The target was ribonuclease P protein component 1 from Euryarchaeota, a subunit of the enzyme that trims the 5′ ends of precursor tRNAs. The site in question ran across several β-strands and neighbouring loops, with short stretches of helix at its margins.

Target sequence, possibly a single domain of the protein: MSARKILAVLRSGIIGKEVEVLASPDPSLIGVRGEVIDETRKTLKILRGSKAVVLAKENVVLLIDGLRVDGKLLLGRPEERLKKRYRI

Starting binder, a nanobody of 121 residues: QVQLVETGGGSVQAGDSLTLSCAASERISSFYKIGWYRQVPGKEREPVAALLVETGATNYADSVEGRFTISRDNAKNTMYLRMSSLKPEDTAVYYCAALVETPDGEYYRYWGQGTQVTVSS

Structure prediction before any mutation:
């Protein structure tokens, strides 16, 4: 059940979604919440107030749509993730 | 500084289509992101559709994927939400929004006044 929901998140667009950082090697990022406003192969840009915070996908665990998502699963361009096969 | 004005809301029946328009007082090509949100009374405003201006990349809420389309006409300074196969659950006030990046790297969001969409079964 949760694997199916996580796959839906990975294969849908996440721009516009609210996310929260659940884990990060930078403790100042833990608990940061914001709307995703841009995405690259390796990063997410989230908006906190009027300032953007850039997250390295490989280094974070995020709360998205109520689901705990390892940022490594989000690596790559959005269109490439639509084609990926995941083992989760 | 940015004014957004929605039009095109109204009452329709389930299965119908409706297109919302949003006229902007500034050039849409200068915005960072444009989008549509909706709000049901007693609930938080939720994202429906978004478009990144630079790339044209779009994103939709799961509940509207395949039924709604965001688009823009830069010459008319207007963004659109084409809604098809409408359901009673789509009943809400719809807001257009623009996200503007300043030269100093700050982001400001601007909202329209909202337009009511009511879908009867």
């Amino acid at each position: 059940m949760s694997a199916r929901k996580i796959l839906a998140v990975l294969r849908s667009g996440i721009i516009g979604k609210e996310v929260e950082v659940l884990a990060s090697p930078d403790p100042s990022l833990i608990g940061v919440r914001g709307e995703v406003i841009d995405e690259t192969r390796k990063t997410l840009k989230i908006l906190r107030g009027s300032k953007a915070v850039v997250l390295a996908k490989e280094n974070v665990v995020l709360l998205i749509d109520g689901l705990r998502v390892d940022g490594k699963l989000l690596l790559g361009r959005p269109e490439e993730r639509l084609k990926k096969r995941y083992r989760i | 500084q940015v004014q957004l004005v929605e039009t095109g809301g109204g009452s329709v029946q389930a299965g119908d289509s409706l297109t919302l328009s949003c006229a902007a007082s500034e050039r849409i090509s200068s915005f960072y992101k444009i989008g549509w949100y909706r709000q049901v009374p007693g609930k938080e405003r939720e994202p429906v559709a978004a478009l990144l201006v630079e790339t044209g990349a779009t994103n939709y809420a799961d509940s509207v994927e395949g039924r709604f389309t965001i688009s823009r006409d830069n010459a008319k300074n207007t963004m659109y939400l084409r809604m098809s196969s409408l359901k009673p659950e789509d009943t809400a006030v719809y807001y257009c929004a623009a996200l503007v990046e300043t030269p100093d790297g700050e982001y400001y969001r601007y909202w329209g006044q909202g337009t009511q969409v009511t879908v009867s079964s």

Residues are numbered sequentially along each chain, not by an antibody scheme. All structures and binding effects here are computed predictions, and none is an experimental finding. Each trial placed mutations in the parent, the best binder up to that point, and was judged against it. The starting nanobody could not be placed on the target with confidence.

In trial 1, the Asn59Thr + Tyr107Phe + Arg109Lys variant was predicted to bind less avidly than the parent. These conservative changes, one in CDR2 and two in CDR3, left the binding mode unresolved, so no contact could explain the decline.

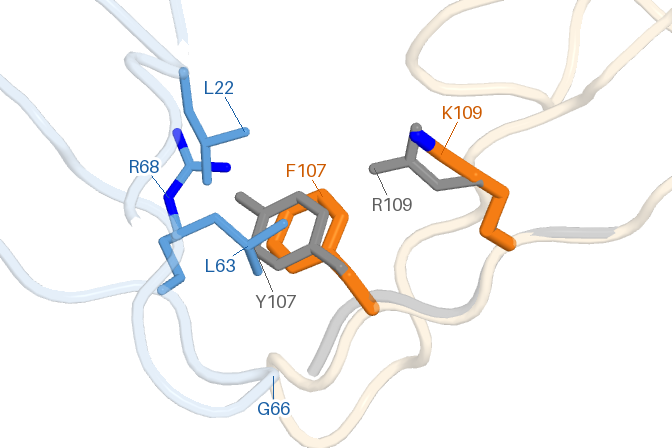
Tyr107Phe and Arg109Lys near target Leu22, Leu63 and Arg68, with the parent laid onto the variant's pose, old side chains in gray, new ones in orange and target residues in blue. Throughout, dashed lines are the polar contacts of just the one model drawn; the description keeps to bonds found in a majority of the models.

Relative to the parent, Leu52Phe + Leu99Ile in trial 2 gave an equivalent predicted binder. An aromatic ring in CDR2 and a differently branched side chain in CDR3 kept both positions hydrophobic, and the pose remained uncertain.

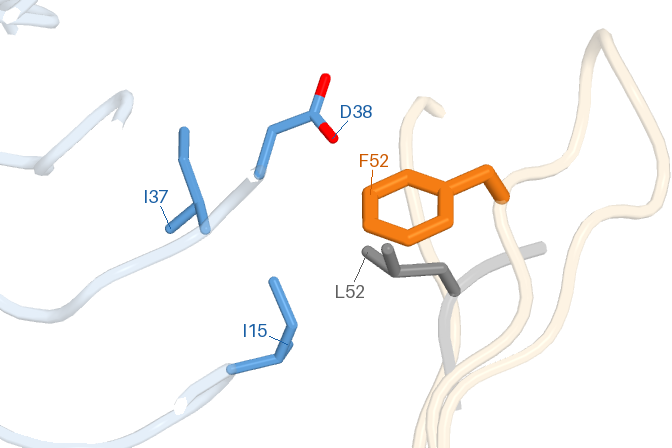
Leu52Phe with target Ile15, Ile37 and Asp38.

Trial 3 brought Tyr32Leu + Leu52Ile + Tyr107Glu, which hurt predicted binding. Aromatic rings were removed from CDR1 and CDR3 and a negative charge was added, but without a reliable complex I could not tell which mattered.

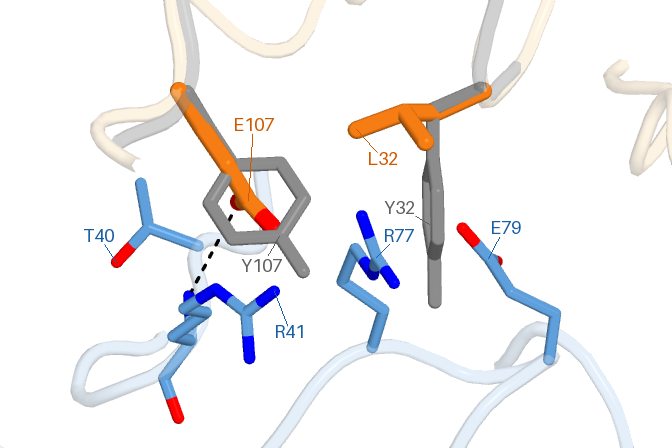
Tyr107Glu and Tyr32Leu near target Thr40, Arg41, Arg77 and Glu79, with the parent laid onto the variant's pose.

The Leu52Phe + Leu99Tyr + Arg109Val variant of trial 4 was expected to bind less well than the parent. It enlarged two leucines and took a positive charge out of CDR3, again with no dependable contacts to interpret.

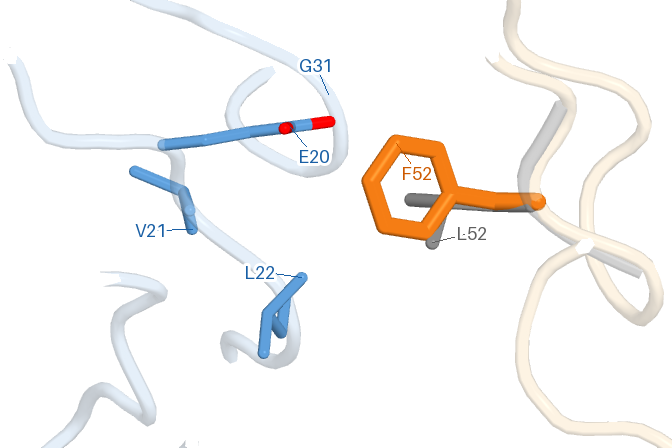
Leu52Phe near target Glu20, Val21 and Leu22, with the parent laid onto the variant's pose.

In trial 5, Asn59Gln + Leu99Arg + Glu106Asp made the nanobody a poorer predicted binder. The most drastic change put a charge in place of a CDR3 leucine, though the unsettled pose left the cause open.

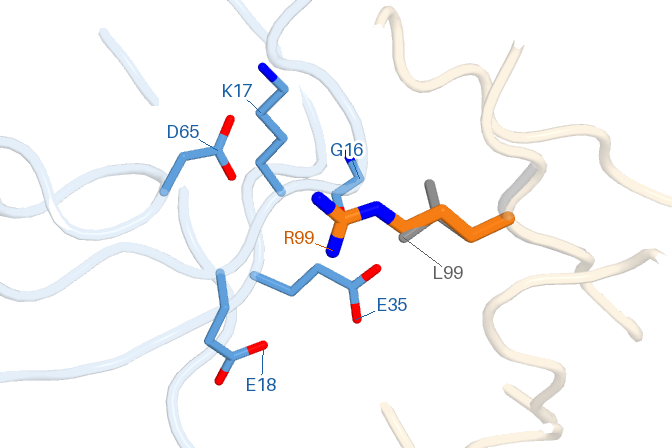
Leu99Arg near target Lys17, Glu18, Glu35 and Asp65, with the parent laid onto the variant's pose.

Trial 6 introduced Leu52Phe + Ala57Arg + Gly105Tyr, which helped predicted binding. A defined complex now emerged. In CDR2, Phe52 lay against target Ile15, Ile37 and Asp38, and Arg57 formed a salt bridge with that same aspartate. Tyr105 in CDR3 only grazed target Ser50 and Lys51. A ring on exposed isoleucines beside a charge pair made chemical sense, but no single mutation could be credited, and Phe52 had appeared twice before without a gain. This variant became the parent.

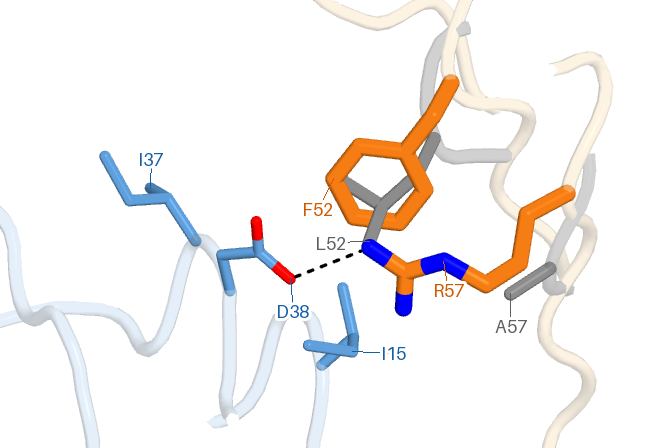
Leu52Phe and Ala57Arg with target Ile15, Ile37 and Asp38.

The Asp104Ser variant of trial 7 was predicted to bind more avidly than the parent. Both the aspartate and the serine at this CDR3 position merely brushed target Lys51, and the binder's Glu106 actually lost its salt bridge to that lysine. The contacts did not explain the gain, but Ser104 was carried forward.

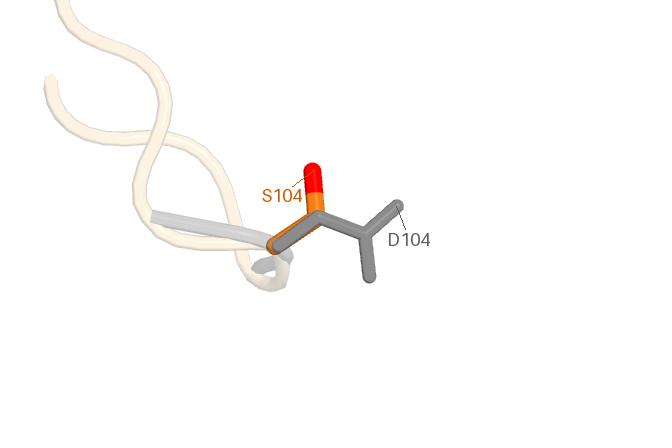
Asp104Ser, with no target residue close enough to be drawn.

Relative to that parent, Leu99Phe in trial 8 gave a far poorer predicted binder. Leu99 in CDR3 had rested on target Ile37, and with phenylalanine there the complex was no longer well defined. Since hydrophobicity was preserved, I suspected that the space suited the size and shape of leucine and could not take a rigid ring.

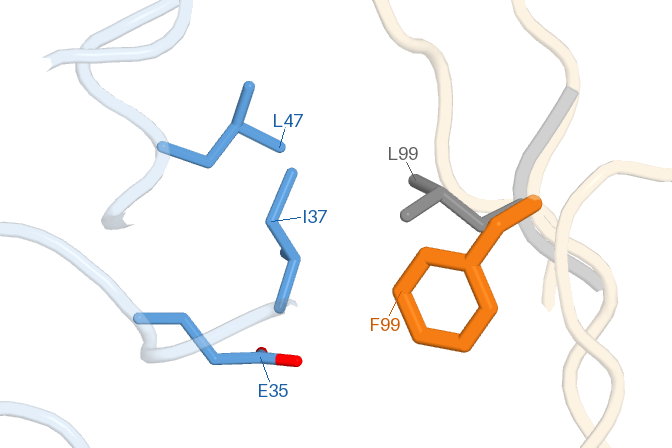
Leu99Phe, laid onto the parent's pose, with target Glu35, Ile37 and Leu47.

Trial 9 tested Tyr107Leu, which badly hurt predicted binding. Tyr107 had covered target Ile37, Leu47 and Ala52 while its main chain hydrogen-bonded to that of target Ser50. The leucine variant had no reliable pose. Leucine could in principle make the same backbone bond, so the likelier loss was the broad tyrosine side chain spanning that hydrophobic patch.

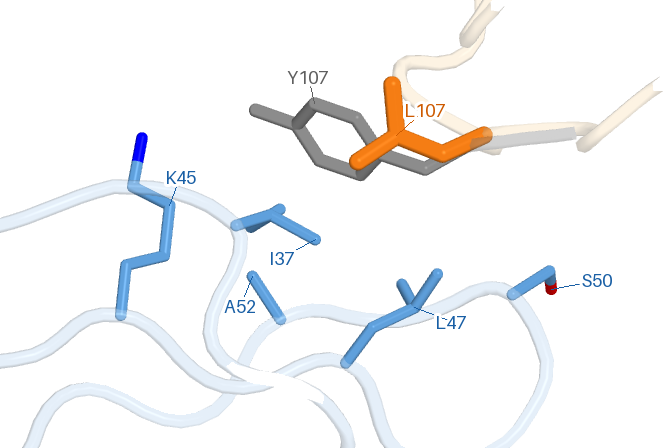
Tyr107Leu, laid onto the parent's pose, with target Ile37, Lys45, Leu47, Ser50 and Ala52.

In trial 10, the Lys33Gln variant was expected to bind more tightly than the parent. The CDR1 lysine had leaned against target Ile15 and Ile37, whereas glutamine hydrogen-bonded to the backbone of Ile37. The binder's Ala50 also came into contact with Ile15, and its Asn59 gained a hydrogen bond to that residue's backbone. A neutral amide probably suited these greasy surroundings better than a charge, and may have let CDR2 settle closer. Gln33 was kept.

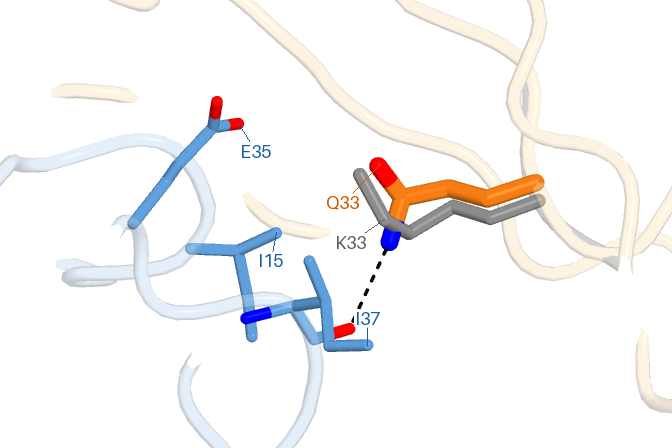
Lys33Gln with target Ile15, Glu35 and Ile37.

Phe52Arg + Asn59Asp, in trial 11, made the nanobody a better predicted binder. Arg52 gave up the ring's contacts with target Ile15 and Ile37 and only skimmed Asp38. Asp59 stayed against target Gly13 and Ile15, and now hydrogen-bonded to the backbone of Ile14 as well as Ile15. A carboxylate is well suited to receiving bonds from consecutive backbone NH groups, which may have outweighed the nearby negative charge of target Glu39. The two effects were not separated here, and both mutations passed into the parent.

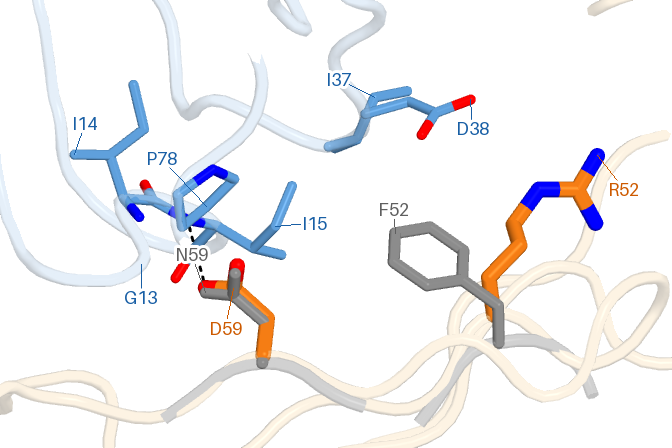
Asn59Asp and Phe52Arg with target Gly13, Ile14, Ile15, Ile37 and Asp38.

Trial 12 brought Arg52Phe + Tyr105Gly, which left predicted binding essentially unchanged. Phe52 recovered its contacts with target Ile15, Ile37 and Asp38, while Gly105 retained only a glancing touch on Ser50. The binder's Arg57, which in the parent paired with target Glu79, switched back to Asp38, and framework Tyr37 gained contact with target Glu35. Unless the two mutations offset each other, neither position was very demanding. The parent was retained.

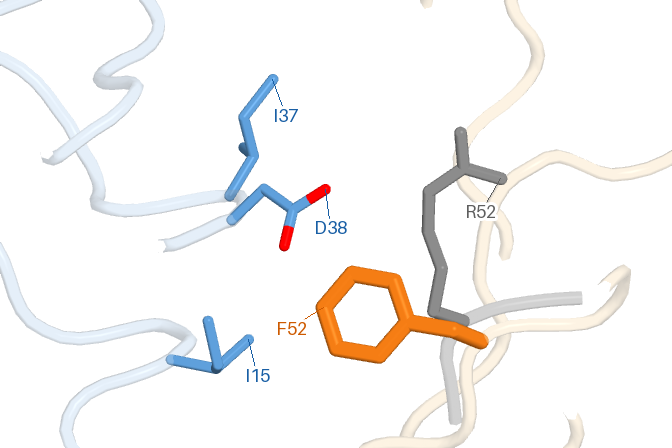
Arg52Phe with target Ile15, Ile37 and Asp38.

The Tyr105Gly + Glu106Tyr variant of trial 13 was predicted to bind far less avidly than the parent. Tyr105 had been marginal and Glu106 had lain along target Lys51, but the variant could not be positioned reliably. As Gly105 had just been tolerated, suspicion fell on exchanging an acid beside a lysine for a bulky ring, although that mutation was not tested alone.

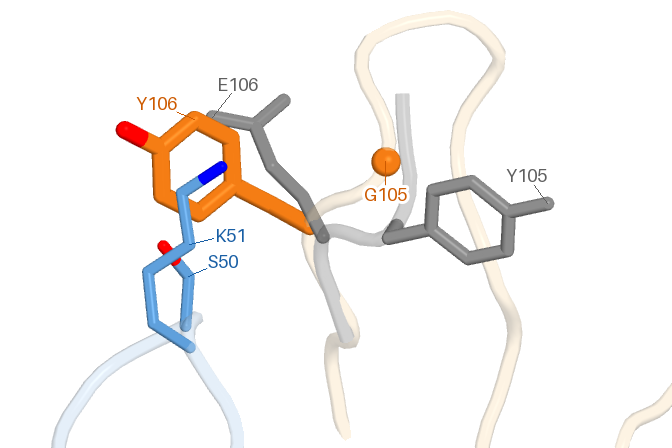
Glu106Tyr and Tyr105Gly, laid onto the parent's pose, with target Ser50 and Lys51.

Relative to the parent, Tyr32Val + Tyr107Ala in trial 14 gave a much poorer predicted binder. Valine could not reproduce the hydrogen bond from Tyr32 in CDR1 to target Asp38, alanine was too small to cover target Ile37, Leu47 and Ala52, and the pose became uncertain. This agreed with trial 9 on Tyr107, but left the share of Tyr32 unknown.

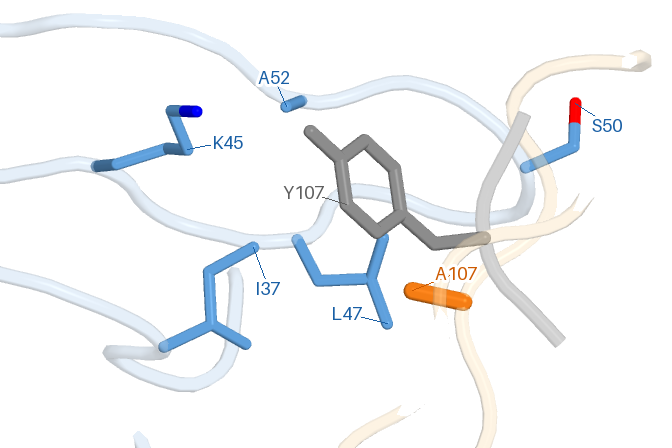
Tyr107Ala with target Ile37, Lys45, Leu47, Ser50 and Ala52.

Trial 15 tested Tyr108Glu, which made little difference to predicted binding. The CDR3 tyrosine had sat against target Ser50, while the glutamate found no lasting partner. Elsewhere, the binder's Glu106 regained its salt bridge with target Lys51, and its Arg57 lost contact with target Arg77. Unlike its neighbour at 107, this ring seemed dispensable. The parent stayed as it was.

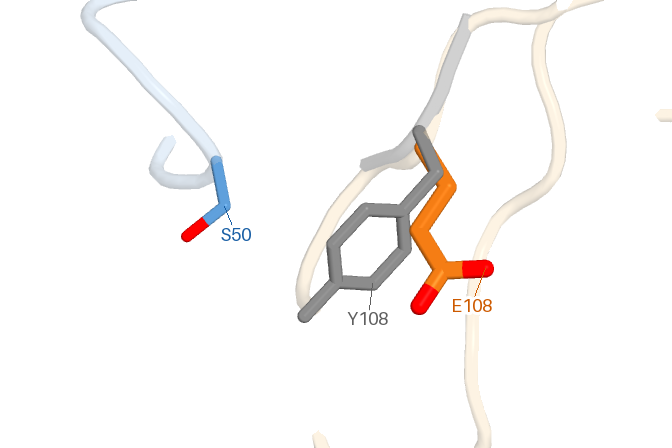
Tyr108Glu with target Ser50.

In trial 16, the Arg52Ser + Arg57Pro + Tyr105Gly variant was expected to bind far more weakly than the parent. Arg52 and Tyr105 had touched the target only lightly, but Arg57 had bridged to target Glu79 and lain against Arg77 despite their like charges. No trustworthy pose remained. Losing that bridge and constraining CDR2 with a proline seemed the likeliest cause, though Ser52 could have contributed.

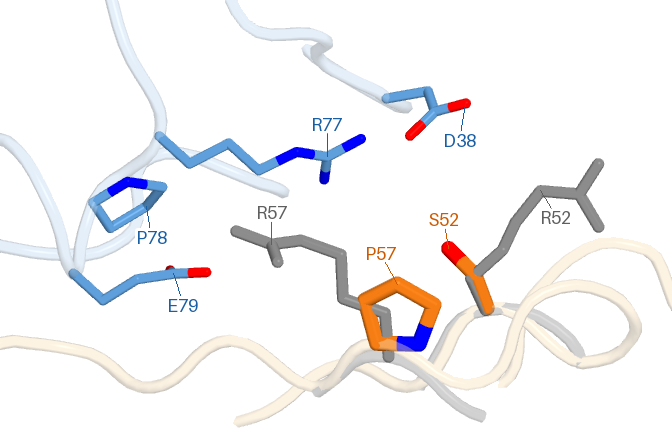
Arg57Pro and Arg52Ser, laid onto the parent's pose, with target Asp38, Arg77, Pro78 and Glu79.

Gln33Arg + Asp59Asn + Arg109Tyr, in trial 17, made the nanobody a poorer predicted binder. Arg33 traded the hydrogen bond to the target's Ile37 backbone for contact with Ile15 and a salt bridge to Glu35. Tyr109 replaced the bridge from Arg109 to that glutamate with a hydrogen bond, and lay against it and target Leu47. Asn59 lost the bond to the target's Ile14 backbone, and framework Pro47 drew away from target Lys17. The new contacts apparently did not repay the lost ones, consistent with trials 10 and 11, though the mutations could not be judged separately.

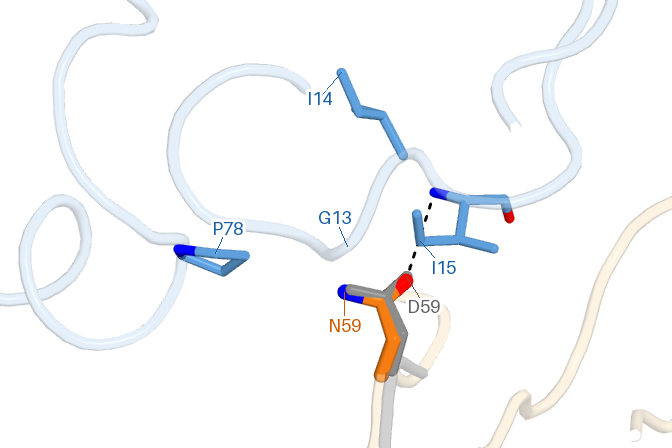
Asp59Asn with target Gly13, Ile14, Ile15 and Pro78.

The best design overall was therefore that of trial 11, which differed from the start by Lys33Gln + Leu52Arg + Ala57Arg + Asn59Asp + Asp104Ser + Gly105Tyr. It was predicted to bind far better than the starting nanobody, through a confidently modelled interface.

Final sequence: QVQLVETGGGSVQAGDSLTLSCAASERISSFYQIGWYRQVPGKEREPVAALRVETGRTDYADSVEGRFTISRDNAKNTMYLRMSSLKPEDTAVYYCAALVETPSYEYYRYWGQGTQVTVSS

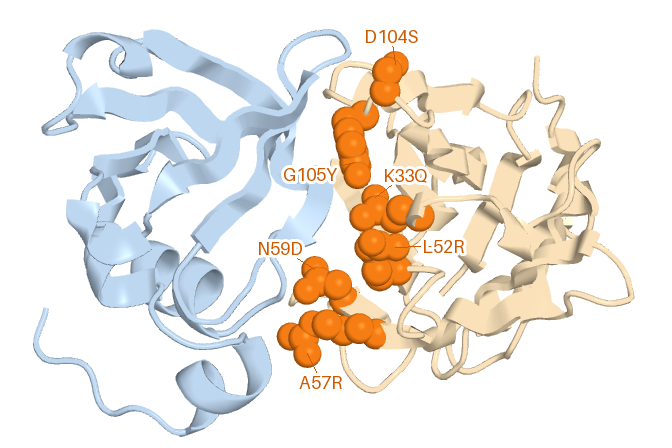
The whole final complex, with the target in pale blue, the binder in pale orange and the side chains that differ from the start as orange spheres.

What the predictions favored on this target was hydrophobic cover for Ile37, Leu47 and Ala52, supplied by the binder's Tyr107 and, over Ile37, its Leu99. Around that core they favored hydrogen bonds to exposed target backbone: a neutral glutamine at binder position 33 for Ile37, and probably an aspartate at 59 for Ile14 and Ile15, helped by a main-chain bond from framework Tyr60 to target Gly13. With less direct evidence, they favored arginines at 57 and 109 for target Glu79 and Glu35, a tyrosine at 32 for Asp38, and a glutamate at 106 beside Lys51. Serine was preferred to aspartate at 104 for unclear reasons, while 52, 105 and 108 allowed some latitude. The changes to avoid were a smaller side chain at 107, a ring at 99, a positive charge at 33 and, more tentatively, proline at 57 or tyrosine at 106.